User: The target is a bacterial formyl transferase N-terminal domain-containing protein.

Target sequence: MNSYDFVFLLSCQEIIKKEHLRLNRHNLVVHASALPQGKGWSPLTWQILEGKSRIPVTLFEAAEHVDAGRIYLQEELSFDGTELIDELRAAVGEATCSLCLAFMRDYPHILQKARAQEGAESFYPRRRPEDSRLDLDQTLRAQINLLRVVDNERYPAFFDWKGKRYRLLIQKDESSPE

Starting minibinder: RRSFEEFRRRVRRTLRRLRRRRRRRRRGRDDRAEIRVFEVGGYFIIIVQSVNSEELVEELRAVLKIWREFI

Predicted starting complex, target first:
Amino acid sequence: MNSYDFVFLLSCQEIIKKEHLRLNRHNLVVHASALPQGKGWSPLTWQILEGKSRIPVTLFEAAEHVDAGRIYLQEELSFDGTELIDELRAAVGEATCSLCLAFMRDYPHILQKARAQEGAESFYPRRRPEDSRLDLDQTLRAQINLLRVVDNERYPAFFDWKGKRYRLLIQKDESSPE
Amino acid sequence: RRSFEEFRRRVRRTLRRLRRRRRRRRRGRDDRAEIRVFEVGGYFIIIVQSVNSEELVEELRAVLKIWREFI
């Protein structure tokens, strides 16, 4: 009988169901936080909104409870505060690839290195498109981290003015010299 | 959605190329080593079967490189 030793569950937008976990001996997930802190939704976005510049990316065992399994690997990303969502996602994507490859290269020895999550947990709620609303009475500086995490196509920054809704599309000016 | 079908197509093409090159060098072994991708519940699943080898690492790297283009 064929059995899978491990599977990488990437780009998850939903809670992983128990029947999918039963397919394999090990189900591996990557989450951009220092678990057990930052469980839940959109950990990268929430941490940028909180003003963090160093963001851990954790590869861990999926478990029945959300974001609760044993940790195998962790890498820390450093951001300088200028990154927009595409750059943030690319960095986490690169870290995800690095972690998955590292797990595979050290399998099965890596299984002996698993560690329990320790410390206080915290949970990030799901974000909605309305969370990208700009406040016209606040400066761009006060809202820069919101502008950094909006997605110009899927959940753009927006505001209302005189009964009309405007979308604000942000991008870097790559033509600017230093 | 359409993005996943394109992802799957590229993964299949790349793996087929890598596996064809390897078949020219070896004789009838290692039928348990494979990588598969599919979509369930809005996420990509990459399944890697048992034997840790340089061939599987090469395949996983290729799949992850493609995956990065779709995130």

Expert: All structures and binding effects here come from computational prediction, not laboratory measurement.

User: Would changing the binder's Phe44 to Tyr, Val48 to His and Glu54 to Arg improve on the starting design?

Expert: No, the predicted move is lateral, so the start remains the baseline. On the binder's second strand, Phe44 and Val48 make backbone hydrogen bonds to target Leu10 and Phe6, which Tyr44 and His48 lose. Helical position 54 has no steady contact either way. The contacts don't explain why the losses cost so little.

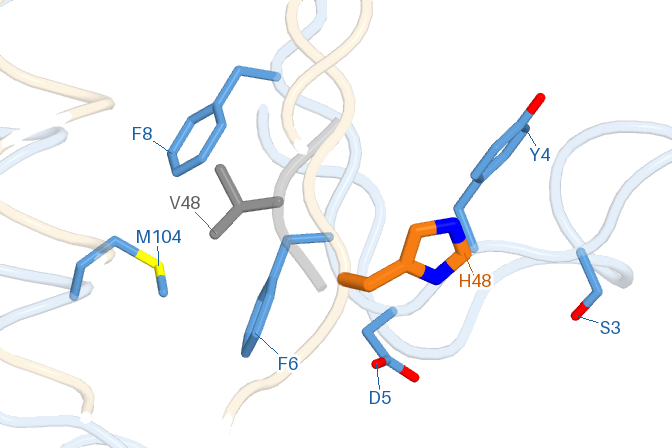
Val48 to His near target Phe6, Phe8 and Met104, with the old side chain gray, the new one orange and target residues blue. In every panel, a dashed line is a polar contact in that particular model; a bond that most other predictions lack is treated as absent in the text.

User: Does Trp67 to Lys compromise recognition of the target?

Expert: Yes, predicted recognition is severely compromised. Trp67, on the binder's second helix, rests against target Leu10, Gly93, Thr96 and Cys97 and hydrogen-bonds to Ser11. The mutant cannot be placed reliably, probably because a slender, charged lysine cannot replace that broad ring.

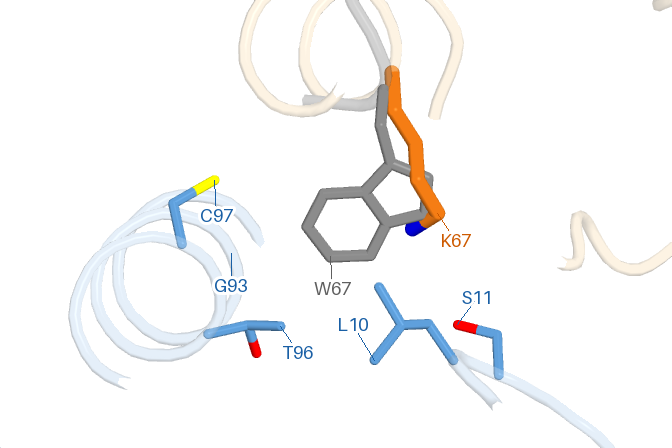
Trp67 to Lys near target Leu10, Ser11, Thr96 and Cys97.

User: How would Val48 to Ile with Gln49 to Lys change the interaction?

Expert: It is predicted to strengthen it, making this the baseline. Ile48 keeps packing against target Phe6 and Phe8, loses Met104, and extends its backbone bonding to Asp5. Lys49 only grazes target Tyr4, where Gln49 packed, and binder Trp67 loses its hydrogen bond. Better strand pairing may explain the gain, though neither change is isolated.

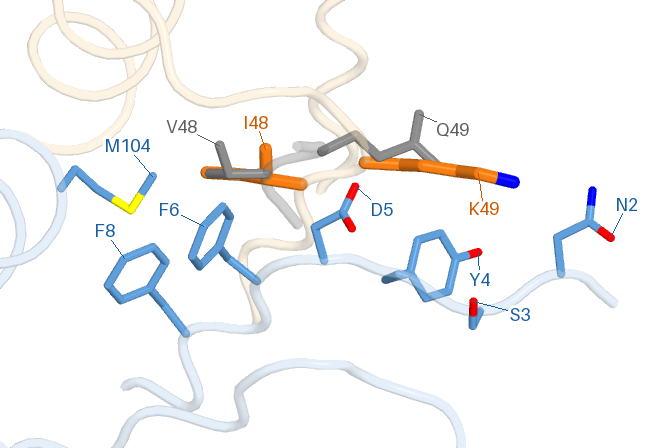
Val48 to Ile and Gln49 to Lys near target Tyr4, Asp5, Phe6 and Phe8.

User: Where does the Ile48 to Tyr mutant stand relative to the baseline?

Expert: Level in predicted binding, so Ile48 stays. Tyrosine preserves the backbone bonds and the packing against target Phe6 and Phe8, while binder Arg36 settles against target Tyr4. There seems to be room for a ring, but no reward.

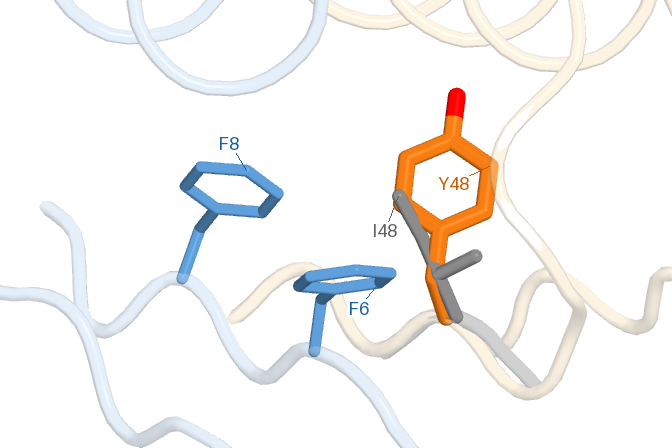
Ile48 to Tyr beside target Phe6 and Phe8.

User: With Lys49 to Arg and Leu60 to Lys, would the binder hold on more firmly?

Expert: No, far less firmly in the prediction, with no dependable placement. Lys49 was peripheral, whereas helical Leu60 nestled against target Phe8, Leu101 and Met104. Putting charge into that oily patch is the likelier cause.

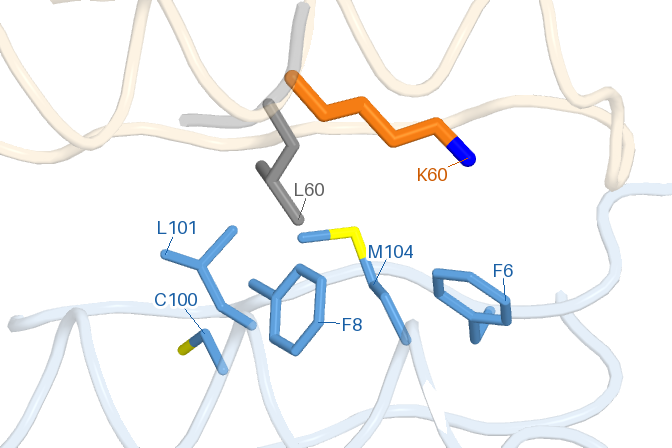
Leu60 to Lys near target Phe8, Leu101 and Met104.

User: Is Val40 to His expected to enhance or reduce affinity?

Expert: It is expected to do neither, and Val40 stays. This first-strand valine only brushes target Glu14, and histidine makes no lasting contact, so little is at stake.

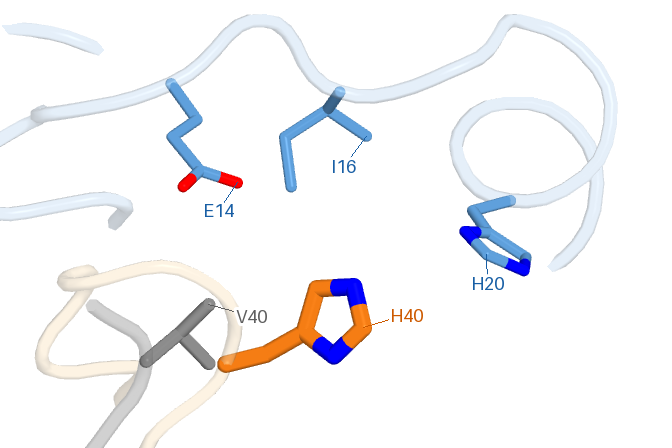
Val40 to His near target Glu14, Ile16 and His20.

User: Would combining Val40 to His, Ile45 to Tyr and Lys49 to Tyr improve on the baseline?

Expert: No, it is a predicted setback. His40 again stays clear, Tyr45 lies against target Leu9 as isoleucine did, and Tyr49 packs against target Asp5. Since His40 was neutral alone, the strand tyrosines are suspect, but the contacts show no clear fault.

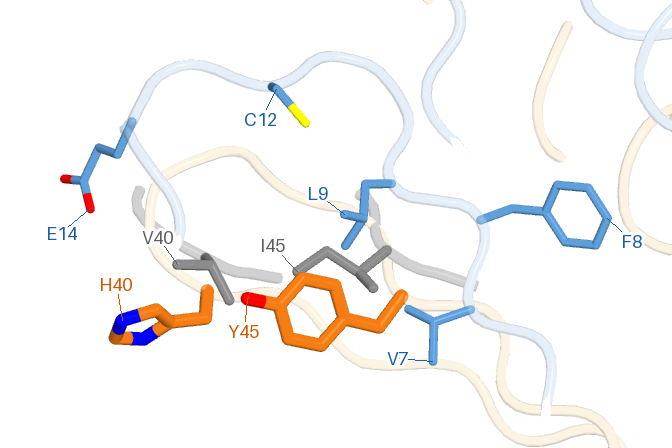
Ile45 to Tyr and Val40 to His near target Leu9, Cys12 and Glu14.

User: Does Ile47 to Leu with Leu64 to Arg compromise recognition?

Expert: Yes, badly in the prediction, which yields no trustworthy arrangement. Strand residue Ile47 lay against target Tyr4 and Val7, and helical Leu64 against Cys97 and Leu101. Leucine preserves the chemistry at 47, so burying a charge at 64 is the probable problem.

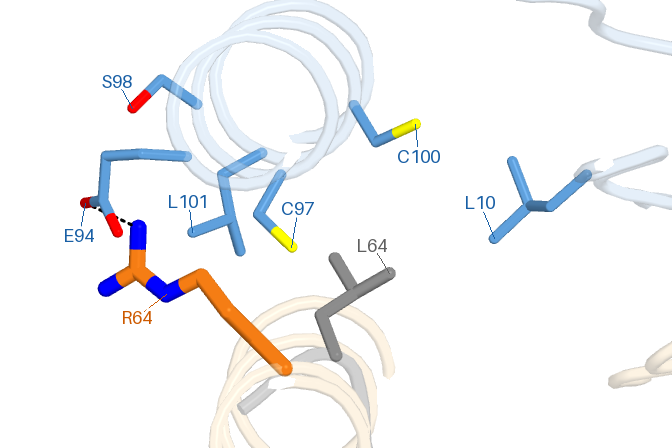
Leu64 to Arg near target Cys97 and Leu101.

User: How would Arg61 to Gln with Arg68 to Ile change the interaction?

Expert: It likely wouldn't, by prediction, so the baseline stands. On the helix, Gln61 keeps contact with target Leu101 and removes a positive charge near Arg105. Ile68 covers target Gly93, Glu94 and Cys97 as arginine did, suggesting that packing there needs no charge.

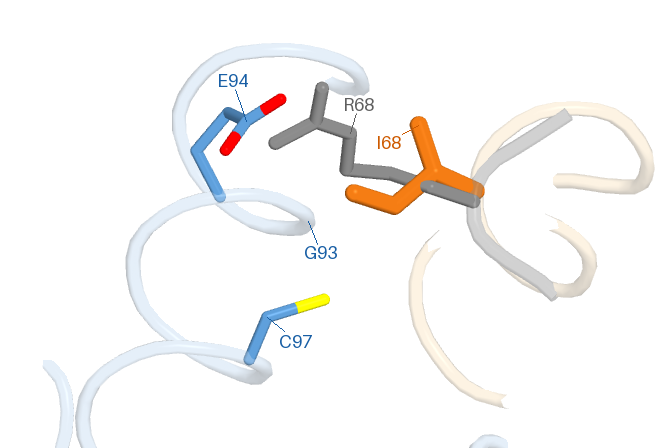
Arg68 to Ile beside target Gly93, Glu94 and Cys97.

User: Where does a mutant with Val57 to Ile, Arg68 to Leu and Ile71 to Leu stand?

Expert: Ahead in predicted binding, and it becomes the baseline. Ile57 still meets target Met104 and Arg105, Leu68 still covers Gly93, Glu94 and Cys97, and terminal Leu71 remains marginal. Binder Leu60 loses target Met104. A snugger nonpolar fit is plausible, but the contacts single out no change.

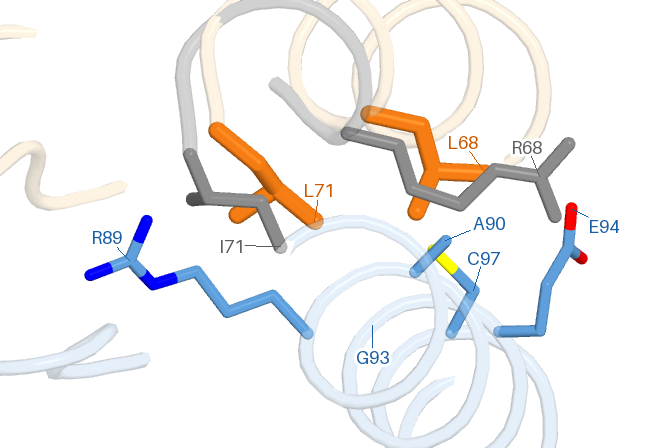
Arg68 to Leu and Ile71 to Leu near target Arg89, Gly93, Glu94 and Cys97.

User: With Arg36 to Trp and Arg61 to Trp, would the binder hold on more firmly?

Expert: No, less firmly, according to the prediction. First-strand Trp36 packs against target Tyr4, which arginine only skimmed, and Trp61 adds target Cys97 to its Leu101 contact. Binder Arg1 comes near the like-charged target Arg154. That repulsion or the added bulk might outweigh the extra packing.

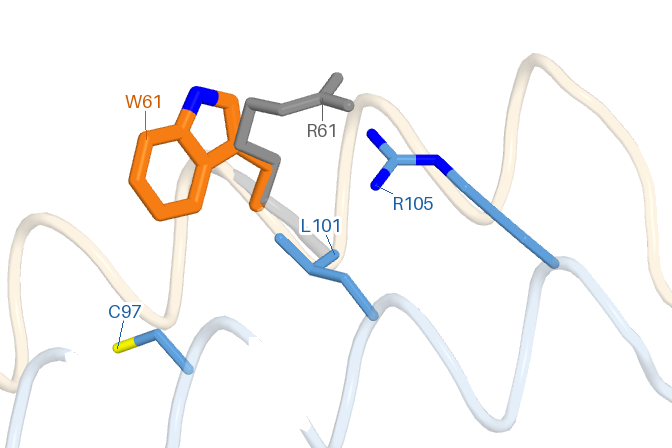
Arg61 to Trp near target Cys97, Leu101 and Arg105.

User: Are Gly41 to Lys, Ile57 to Phe and Leu71 to Asn together expected to enhance or reduce affinity?

Expert: They are expected to reduce it. Loop residue Lys41 gains a salt bridge to target Glu14, Phe57 trades target Met104 for Leu101, and Asn71 remains marginal. The ring may fit poorly, or the turn may need glycine's flexibility.

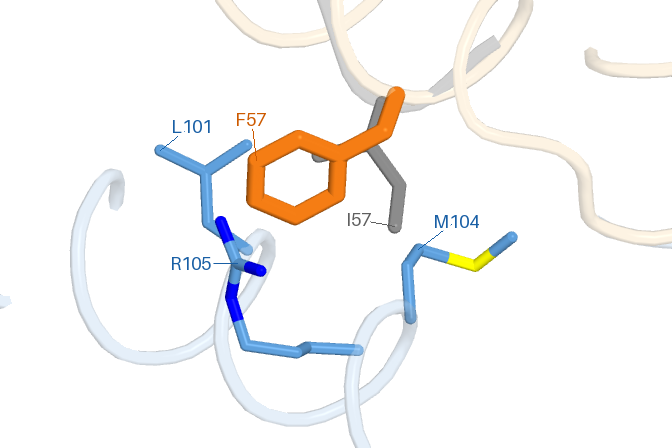
Ile57 to Phe near target Leu101, Met104 and Arg105.

User: Would Arg36 to Lys, Arg61 to Gln and Leu64 to Ala give us a better binder?

Expert: No, the prediction shows a setback. Lys36 loses a faint contact with target Tyr4, and Gln61 keeps Leu101. Ala64 touches target Cys97 but no longer reaches Leu101, and the resulting gap is a plausible cause.

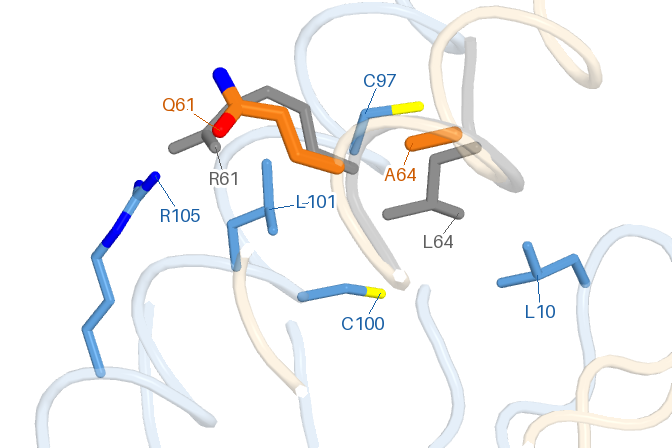
Leu64 to Ala and Arg61 to Gln near target Cys97, Leu101 and Arg105.

User: Do Phe44 to Tyr, Leu60 to Phe and Arg61 to Glu compromise recognition?

Expert: No, predicted recognition is essentially unaffected, and the baseline stays. Tyr44 keeps the backbone bond to target Leu10. Phe60 adds target Cys100 and Met104 to its packing, and Glu61 replaces repulsion from target Arg105 with a salt bridge. Why these bring no net gain is unclear.

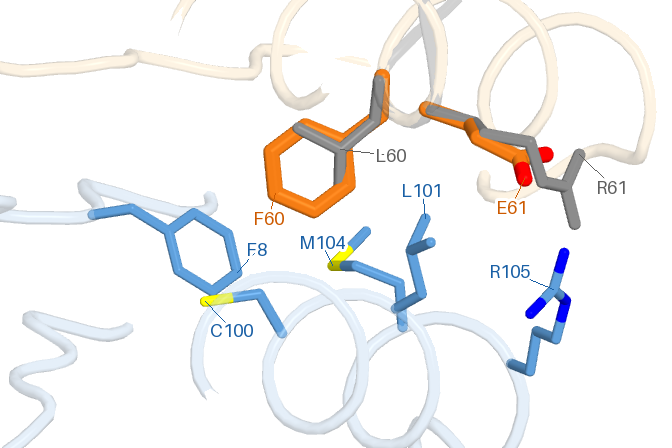
Leu60 to Phe and Arg61 to Glu near target Phe8, Leu101, Met104 and Arg105.

User: How would Ile47 to Leu alone change the interaction?

Expert: It would strengthen it, by prediction, and this mutant becomes the baseline. Leu47 meets the same target Tyr4 and Val7, perhaps with better-placed branching. Binder Arg36 gains packing against target Tyr4, while binder Tyr43 loses target Gln13. This further implicates Arg64 in the earlier pairing.

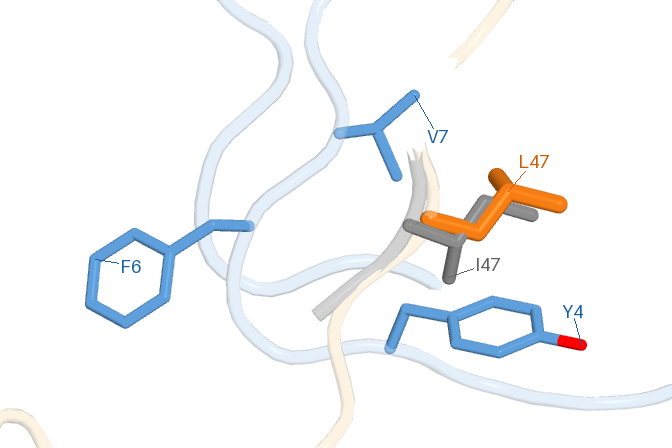
Ile47 to Leu beside target Tyr4, Phe6 and Val7.

User: Where does a mutant with Leu47 to Ile, Lys49 to Gln and Trp67 to Ile stand?

Expert: Far behind the baseline in predicted binding. Ile47 and Gln49 restore starting residues and still contact target Tyr4, with Gln49 also bonding to Ser3's backbone. Ile67 loses all of tryptophan's steady contacts, suggesting that this position needs size as well as hydrophobicity.

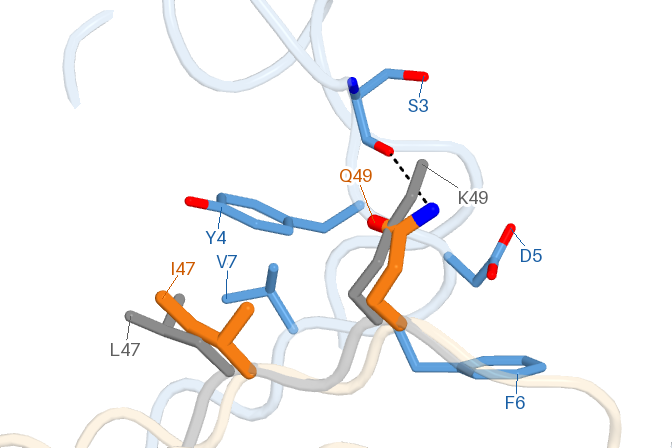
Leu47 to Ile and Lys49 to Gln near target Ser3, Tyr4 and Val7.

User: With Ile46 to Phe and Leu64 to Val, would the binder hold on more firmly?

Expert: No, it is predicted to hold far less firmly. Phe46 keeps its backbone bond to target Phe8 and packs against Phe8 as well as Leu10. Val64, like alanine, falls short of target Leu101, and binder Arg36 loses its packing against target Tyr4. A gap at 64, crowding at 46, or both could be responsible.

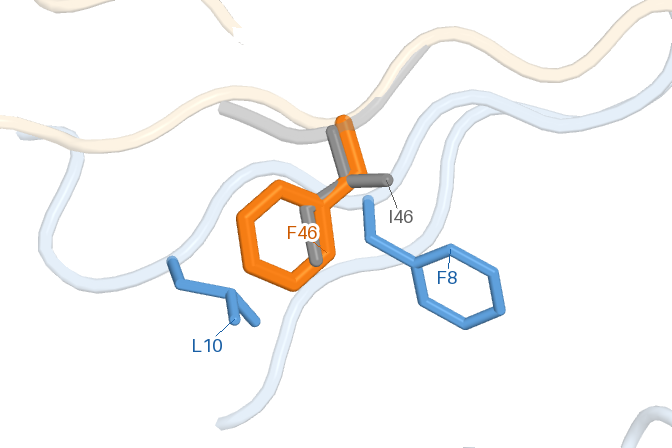
Ile46 to Phe beside target Phe8 and Leu10.

User: Which design is best overall, and what does this target want?

Expert: The best carries Leu47, Ile48, Lys49, Ile57, Leu68 and Leu71. Its predicted binding is far better than the start's, with a confidently modelled interface.

Its sequence: RRSFEEFRRRVRRTLRRLRRRRRRRRRGRDDRAEIRVFEVGGYFIILIKSVNSEELIEELRAVLKIWLEFL

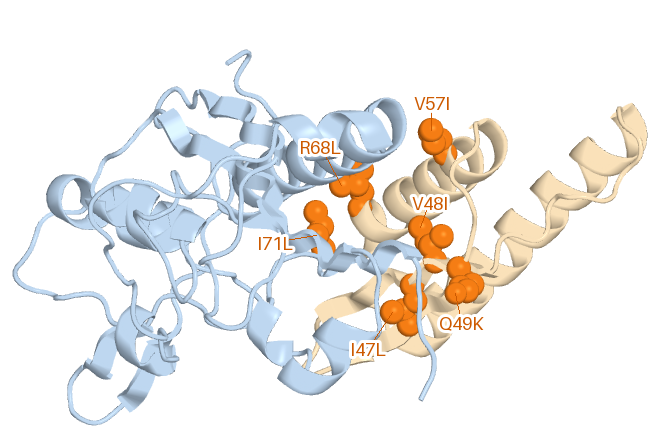
The final complex, with the target pale blue, the binder pale orange and side chains differing from the start as orange spheres.

The predictions favor a binder strand that pairs with target Asp5, Phe6 and Phe8 through binder positions 46 and 48. They favor leucine at 47 against target Tyr4 and Val7, while 48 accepts isoleucine or tyrosine.

On the binder's helix, they favor Trp67 against target Leu10, Gly93, Thr96 and Cys97, Leu64 spanning Cys97 and Leu101, and a nonpolar residue at 60 against Phe8 and Leu101. Ile57 and Leu68 flank this core, though their individual contributions are unresolved.

The predictions argue against positive charge at binder positions 60, 64 and 67 and smaller side chains at 64 or 67, although most of that evidence comes from combined changes. Mutants adding aromatic bulk or peripheral salt bridges show no predicted gain, so a well-fitted nonpolar core appears to matter more.